# A minibinder for a Tle cognate immunity protein

The target is the Tle cognate immunity protein 4 C-terminal domain-containing protein from Enterobacterales.

Target sequence: MNKIPRSWLIPLAMILLASGFYIHNYVTFVHTPPALKDKEKHMVDTLFATTQTQCVGRYIFEVPASFENTLTDRAEINEVTISSRRLYPPVFAQRIRLREQELQNKNTVRAIDRPFLKQVYRLSENAVIFDRNQNESVGGVLRFLEGHLYVNGVAFILTQEILDYSDPRFAKERAFYLRDEAGRPAWMANTKPHKLAELRDLMSRLSGRKNNEVPTQPGTCISEGFIRDGNGQPKENITFIYPLNPVFSFTVWSNNALKESSSMMERSHEIQSYLTGVKARTLRKGKTQIAGFDTSEWLNTAPSEQYPDNPSAQLLFTAVANEKTADFRHPNLDLTLSNHALPPPSYSDAELVEIWDRITRSFRLRSNAF

Starting binder, our first template: MRDRDDREELYEAFLRFLRAFNRARNPEEARRKLEEFLEEMSEFAGGRDRDDERDMRRFAILFYLLFRRRR

Backbone model:
């Protein structure tokens, strides 16, 4: 004969009441969609019948094949801004000739800042760097290294800011700069040798690709491109936006160098106050695993001014990882799905959550990414 | 047709904001990009676009609160 001692009845009851209170409050304030109906599951299965693999940074994920490529996005690698455009080879050569002529012919507001084009570095038939002023009005010590590279059908523009006080004409300005902020070391007055070497190295490791080609080497994916790893651990800030289906904007943001001072969940009181004010409904809020990371997820819908009677007129689904702890192998990762200014999608809340889950749960580290 | 063109302009303005916000180097720059976007949206607030402007403002504020960046 086995009995629970009376001394345990009060602790056990308190545990049951706390569990019941928690479950009640969770259900009351969260509008989890019902399980997918057969028709809804069929709709989503049809959308995902054919998928394509995408690569962003060090990660791959699956999207429906009907989703189109991103807009032209810029990536930032160690403060080098990189943009890409797929071009026919003769178009590239002509663009470089015209760009050089344009830069050679540019004037400056102050004569002391001339020439606008300081130097040309011809690395190959398909690679050139222009050392140029930022514009006609900015002083000639603060400049851009403007790299152009053509590889595998893709034209890249790489832009890196430099500061160069080495010309004796700027000796007074150099002295003032070095005295400022309690003094600066002398190397800070000329960053060009360093940054030029870094830019040349980066350009030597950058190749063109289609966005659905998954590289097999250590390195990072950017729009239309791939950068093989070199020596060191570059700062990578990469955004992909999928806007070609006007029903959705799906965004991937990856930054391995940005540490936030607070997490989304640490700010949840402030966020919830705003959500309540706009009559939002939370479809899911909590922790999950995406790409092997502990991830915070918060999926919301709300009515809009245009559709005040539709509680799902606007959606913002978000998942974030490594917000405060980002490093080279564990980027601050941010995934969003939104229809903001577009008409509400024709999918139900349950279908939208399923679409979100299939895309986000497909995230994984690319093979040989490091 | 005109409504479609205006809506496309709002969407492109939002994409510019999103890119600028994600590239911001510190919290002050990120907040400044939000403020610039909200100011740009107020310039679209002629007649037919008032509801669109308000919806864009609400989204951008929520986006900033969810993804307050940089330190």
């Amino acid at each position: 004969m086995n009995k629970i001692p009376r001394s345990w009845l009060i602790p056990l009851a308190m545990i049951l009441l706390a569990s019941g209170f928690y479950i009640h409050n969770y259900v009351t304030f969260v509008h989890t969609p019902p399980a997918l109906k057969d028709k809804e599951k069929h709709m989503v299965d049809t959308l995902f019948a054919t998928t394509q693999t995408q690569c962003v940074g060090r990660y791959i994920f699956e999207v429906p094949a009907s989703f189109e490529n991103t807009l032209t996005d810029r990536a930032e690698i160690n403060e080098v801004t990189i943009s890409s455009r797929r071009l026919y080879p003769p178009v590239f050569a002509q663009r470089i000739r015209l760009r050089e002529q344009e830069l050679q012919n540019k004037n400056t507001v102050r004569a002391i800042d001339r020439p606008f084009l300081k130097q040309v570095y011809r690395l190959s038939e398909n690679a050139v760097i222009f050392d140029r002023n930022q514009n006609e009005s900015v002083g000639g010590v603060l400049r851009f290294l403007e790299g152009h590279l053509y590889v595998n059908g893709v034209a890249f523009i790489l832009t890196q800011e430099i500061l160069d006080y080495s010309d004796p004409r700027f000796a007074k300005e150099r002295a003032f700069y070095l005295r400022d902020e309690a003094g600066r070391p002398a190397w800070m007055a000329n960053t060009k040798p360093h940054k030029l070497a870094e830019l040349r190295d980066l350009m030597s490791r950058l190749s063109g690709r289609k966005n659905n080609e998954v590289p097999t080497q250590p390195g990072t994916c950017i729009s239309e491109g791939f950068i093989r790893d070199g020596n060191g651990q570059p700062k990578e800030n990469i955004t992909f936006i999928y806007p070609l289906n006007p029903v959705f904007s799906f965004t991937v943001w990856s930054n391995n160098a940005l540490k936030e001072s607070s997490s989304m969940m640490e700010r949840s009181h402030e966020i919830q106050s705003y959500l309540t004010g706009v009559k939002a409904r939370t479809l899911r809020k909590g922790k999950t695993q995406i790409a092997g990371f502990d991830t915070s997820e918060w999926l919301n819908t709300a009515p809009s001014e245009q559709y005040p009677d539709n509680p799902s007129a606007q959606l913002l689904f978000t998942a974030v990882a490594n917000e405060k702890t980002a490093d080279f192998r564990h980027p601050n990762l941010d995934l969003t799905l939104s229809n903001h200014a577009l008409p509400p999608p024709s999918y139900s809340d349950a279908e939208l959550v399923e679409i979100w889950d299939r895309i986000t749960r497909s995230f994984r580290l690319r093979s040989n990414a490091f | 047709m005109r409504d479609r063109d205006d809506r496309e302009e709002l969407y492109e303005a939002f994409l510019r904001f999103l890119r600028a916000f994600n590239r911001a180097r510190n919290p002050e720059e990120a907040r400044r990009k939000l403020e610039e976007f909200l100011e740009e949206m107020s310039e679209f607030a002629g007649g037919r676009d008032r509801d669109d402007e308000r919806d864009m403002r609400r989204f951008a504020i929520l986006f900033y609160l969810l993804f307050r960046r940089r330190r």

Every structure and every effect of a mutation described here is computed, not measured.

## Helix 3 and the target's helical surface

We evaluate F to M at position 63, L to D at 65 and R to H at 68. This binder is predicted to bind more weakly than the template. In the template, binder F63 and R68 only graze the target, while L65 rests against target E270 and Y274. An aspartate there could repel E270, but the variant cannot be placed reliably enough to tell.

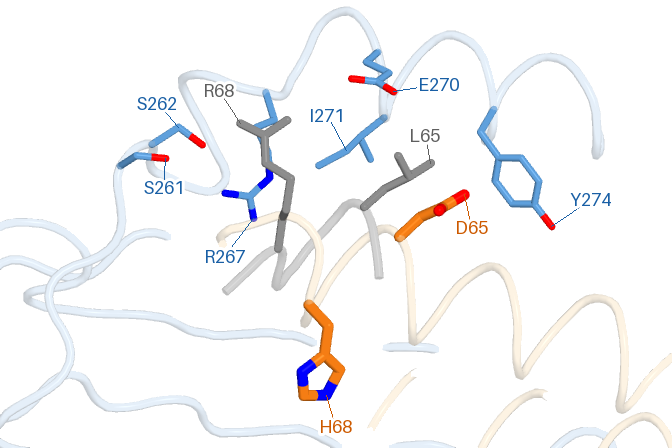
R to H at 68 and L to D at 65 near target R267, E270 and Y274, with old side chains gray, new ones orange and target residues blue. Only one of the repeated predictions is pictured each time, with dashes for its possible hydrogen bonds; the text counts only contacts that most of the models share.

With Y to F at position 11, F to Y at 14, R to Y at 58 and L to N at 62, the modelled interaction is weakened. Binder Y11 and F14, on helix 1, originally meet target H340, R58 meets target V278, and L62 nestles among target Y274, L275 and L316. Polar asparagine probably suits that greasy patch poorly, though the new contacts are uncertain.

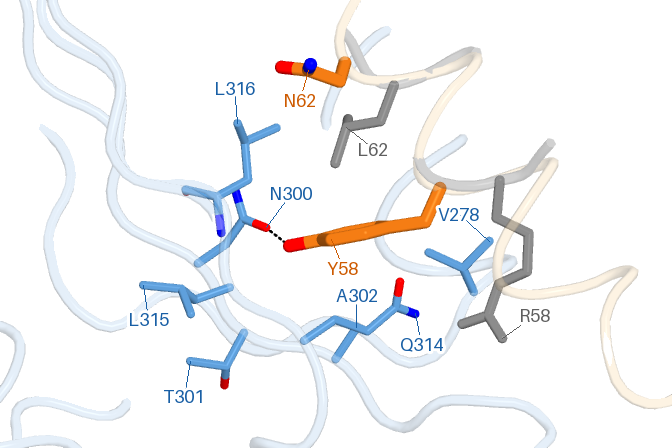
R to Y at 58 and L to N at 62, with target V278, Q314 and L316.

For L to M at position 62, L to D at 65, R to F at 68 and R to L at 70, we'd expect weaker binding than the template's. No dependable arrangement emerges. Both binder leucines touching target Y274 are replaced, and the recurring aspartate is a suspect.

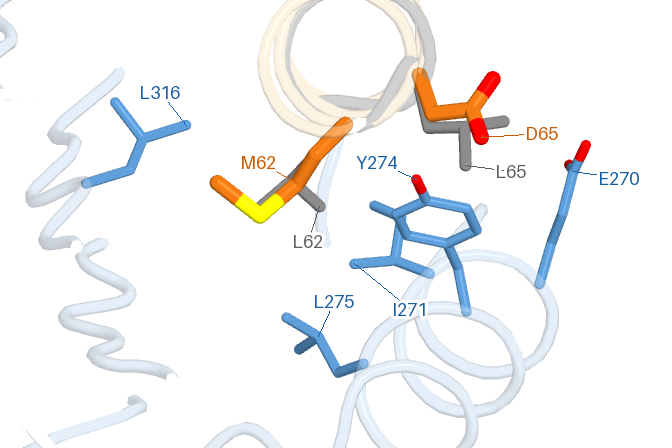
L to M at 62 and L to D at 65, laid onto the template's pose beside target E270, Y274 and L275.

We evaluate D to L at position 51, L to H at 65, F to Y at 67 and R to L at 71. Predicted binding is weaker, and the binder's placement is unclear. Losing binder L65 may again matter, as may adding a hydroxyl to F67, which lies against target T318, V320, D334 and T336.

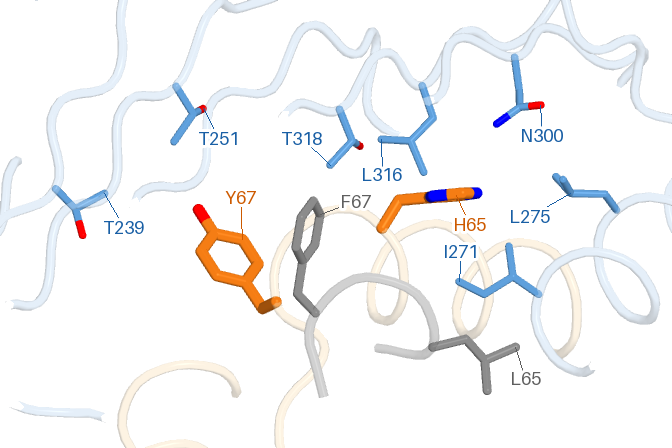
F to Y at 67 and L to H at 65, with target I271, L316 and T318.

## Around the target's E305 and H340 loops

With D to A at position 52, the predicted interaction is greatly strengthened. This helix 3 residue trades a hydrogen bond to target Q306 for simple packing against it. Binder D55 gains a hydrogen bond to target S304, and binder Y11 reaches target L342. Removing one of several acids near target E305 plausibly lets the helix settle against this loop. This design becomes the template.

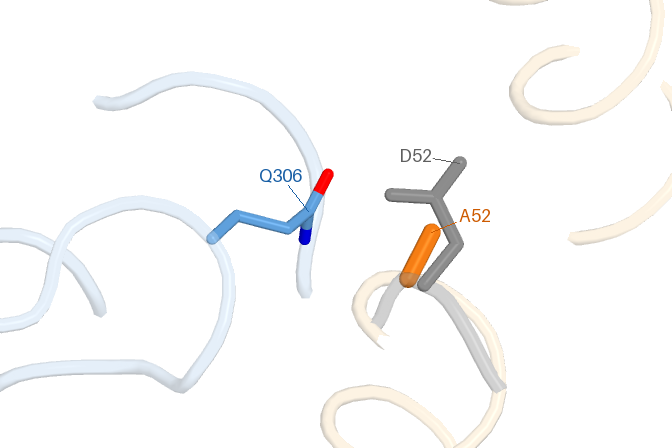
D to A at 52 beside target Q306.

For Y to F at position 11, F to G at 59 and R to N at 69, we'd expect weaker binding. Binder F11 keeps its neighbors and adds target P243, and binder N69 bonds to target S262. Position 59 loses its packing against target L316, S338 and H340. Glycine may also loosen helix 3, but the three effects cannot be separated.

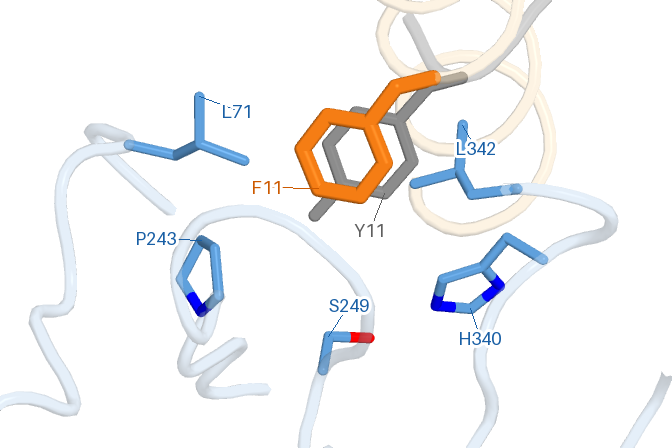
Y to F at 11 among target P243, H340 and L342.

We evaluate R to K at position 58. This binder is predicted to bind about as strongly as the template, which stays. Lysine keeps the backbone hydrogen bond to target Y274 and exchanges contact with target V278 for a salt bridge to E305, apparently an even trade.

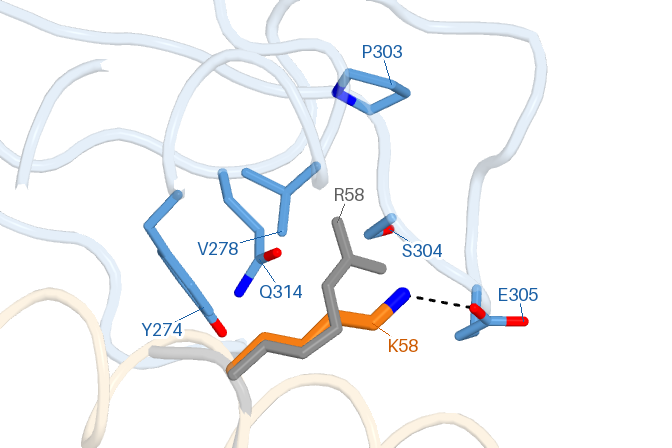
R to K at 58, with target Y274, V278 and E305.

With F to M at position 14, L to N at 18 and D to E at 55, the modelled interaction is sharply weakened. In the template, binder F14 and L18 cover target H340 and I241, while binder D55 hydrogen-bonds along target S304 to Q306. Lost nonpolar packing or an overlong acid could be responsible, but there is no trustworthy complex to inspect.

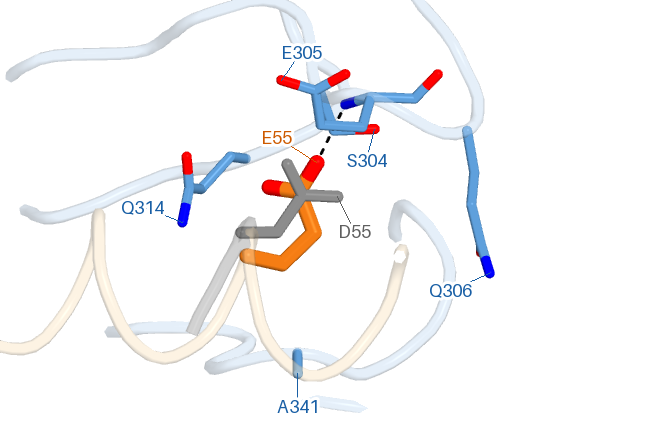
D to E at 55, with target S304, E305 and Q306.

## The target's strands and neighboring loops

For N to Y at position 22, F to H at 67 and R to D at 69, we'd expect stronger binding. Binder Y22, on helix 1, spreads across target T239, T251 and W253. At the end of helix 3, H67 replaces broad packing with a hydrogen bond to target D334. Tail position 69, previously without a steady partner, bonds to target S262. Any of these may help, and all three enter the template.

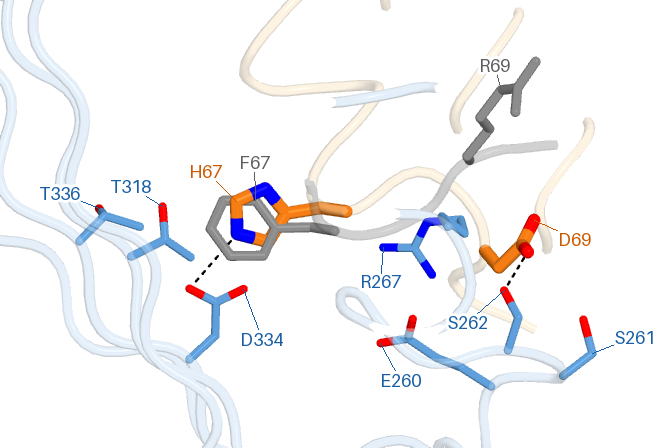
F to H at 67 and R to D at 69, with target S262, T318 and D334.

We evaluate F to M at position 59, L to T at 65 and L to G at 66. This binder is expected to bind more weakly. Its M59 still touches target H340, but T65 leaves target E270 and Y274 for I271, and G66 gives up target M264, I271 and L316. Stripping two leucines from the helix face is a likely cost.

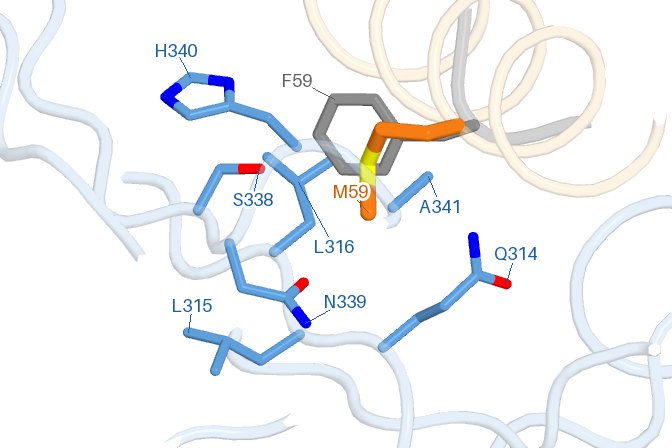
F to M at 59 among target Q314, L316 and H340.

With R to K at position 58 on the current template, the predicted interaction is about preserved. Both side chains form a salt bridge with target E305, so arginine's extra contact with target V278 seems dispensable. The template is unchanged.

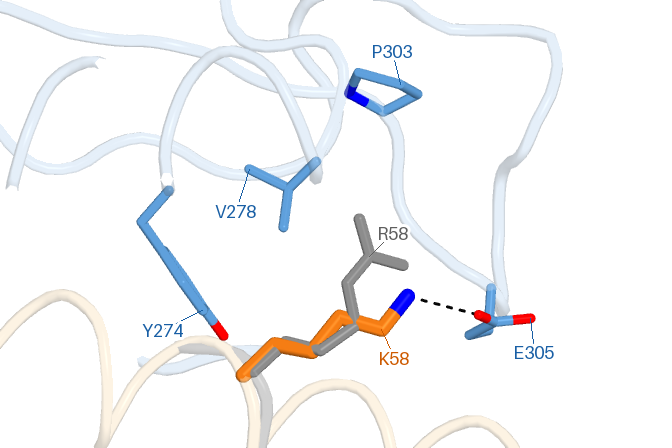
R to K at 58 near target V278 and E305.

For A to R at position 52, R to K at 58 and F to A at 59, we'd expect binding roughly on par with the template's, and none is kept. Binder R52 hydrogen-bonds to target Q306, suggesting that alanine's earlier benefit comes from removing the acid more than from being small. Binder K58 still pairs with target E305. A59 loses most of the ring's packing, so that large side chain appears replaceable here.

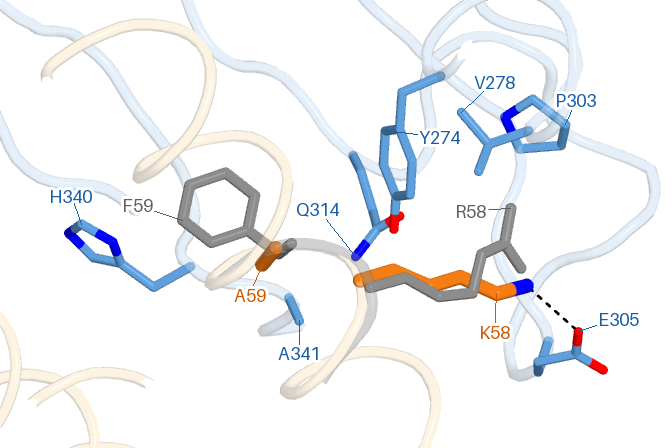
F to A at 59 and R to K at 58, with target E305, Q314 and H340.

We evaluate R to H at position 7, Y to D at 22, R to A at 23 and L to I at 66. Predicted binding is about level, so the template stays. Binder H7 meets target L342 and P343. Binder D22 swaps aromatic packing for a salt bridge with target R74, while A23 removes a positive charge beside that arginine. Binder I66 retains target I271 and L316. Gains and losses may cancel.

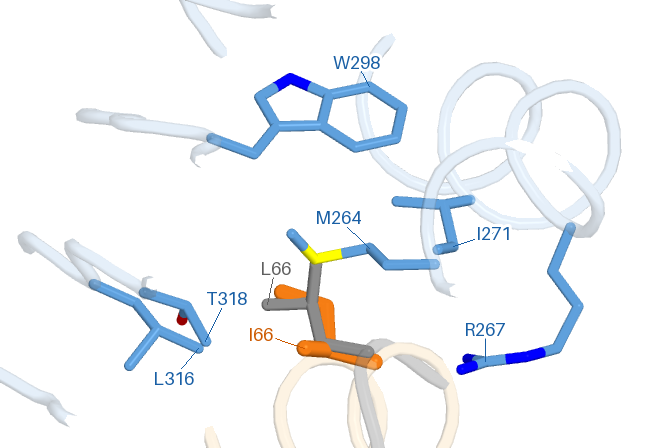
L to I at 66 among target I271, L316 and T318.

With R to Q at position 7, R to H at 23, F to R at 59 and L to I at 66, the computed interaction is roughly preserved. Binder Q7 touches target L342, H23 bonds to target N237 and T239, and R59 bonds to the target backbone at N339 and H340. I66 keeps leucine's partners. Lost packing at binder Y11 and F14 may offset these additions, and nothing carries forward.

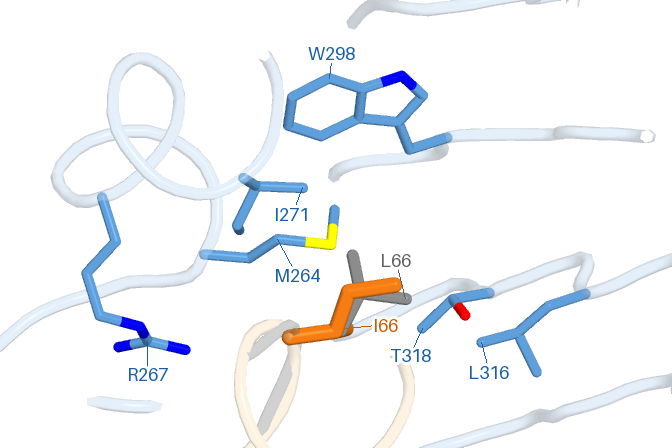
L to I at 66, with target M264, I271 and L316.

## The binder's tail and the charged rim

For F to Y at position 63, R to L at 70 and R to N at 71, we'd expect weaker binding. Binder Y63 adds a hydrogen bond to target T336, but both tail positions let go. Position 70 loses target W253 and salt bridges to E260 and D334, and position 71 loses target L258. The detached tail probably outweighs the new bond.

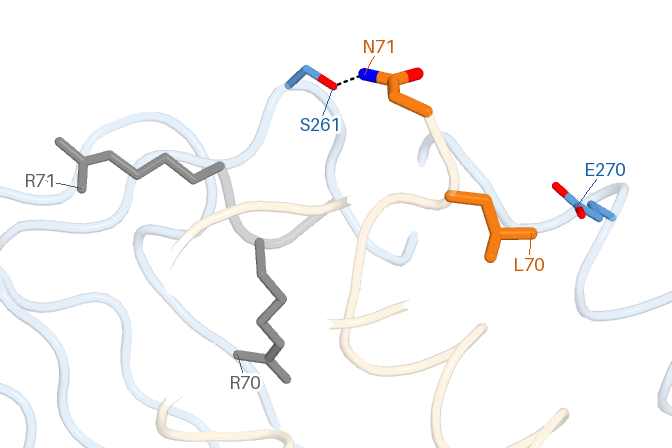
R to L at 70 and R to N at 71 near target S261 and E270, with the old binder laid onto the new pose.

We evaluate L to I at position 15, R to H at 19, D to K at 51 and R to K at 58. This binder is predicted to bind more strongly and becomes the template. Its position 15 shifts from target L71 to I241, and H19 replaces a salt bridge to target D73 with a hydrogen bond while also touching I241. Binder K51 removes an acid beside target E305, which now pairs with binder R54 as well as K58. Since K58 alone changes little, the gain probably involves the other mutations.

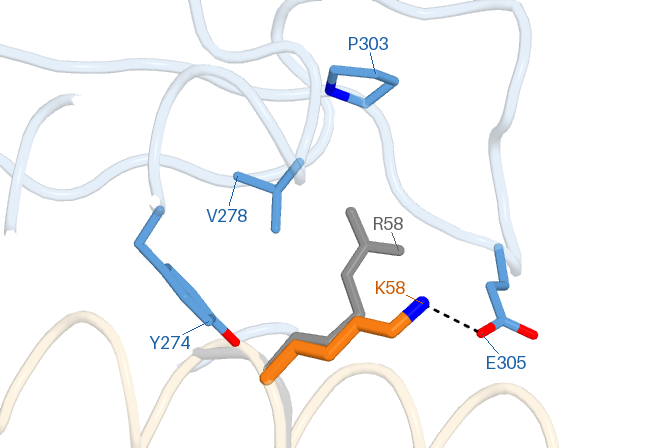
R to K at 58 beside target Y274, P303 and E305.

## What the target wants

That last template is the best design overall, with predicted binding far stronger than the starting binder's. It carries I15, H19, Y22, K51, A52, K58, H67 and D69.

Final sequence: MRDRDDREELYEAFIRFLHAFYRARNPEEARRKLEEFLEEMSEFAGGRDRKAERDMRKFAILFYLLHRDRR

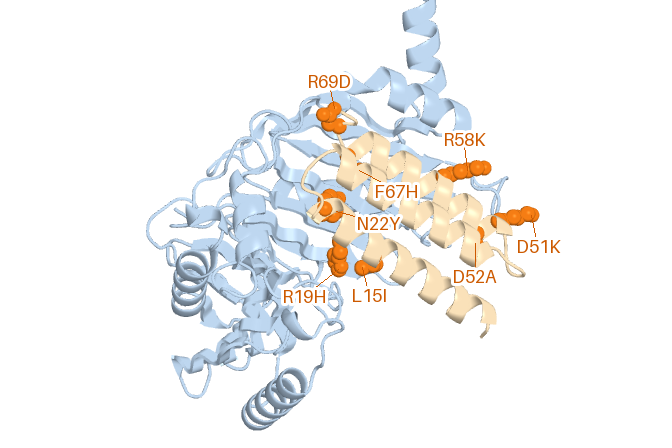
The final complex, with the target pale blue, the binder pale orange and side chains that differ from the start as orange spheres.

The predictions favor a nonpolar face on helix 3, with leucines at 62 and 65 against target Y274, and leucine or isoleucine at 66 against target I271 and L316. On helix 1, they favor keeping aromatics at 11 and 14 by target H340 and aliphatic side chains at 15 and 18 on target I241. Binder Y22, H67 and D69 are favored as a set. All of these preferences are inferred from combined mutations.

The clearest single lesson is to avoid aspartate at 52, where alanine is strongly favored. Along the target's E305 loop, the best design keeps binder D55 for hydrogen bonding and surrounds it with basic residues at 51, 54 and 58. Position 59 makes many contacts yet accepts alanine or arginine alongside other changes. The predictions disfavor designs that put polar residues at 18, 62 or 65, introduce glycine into helix 3, or remove the arginines at 70 and 71.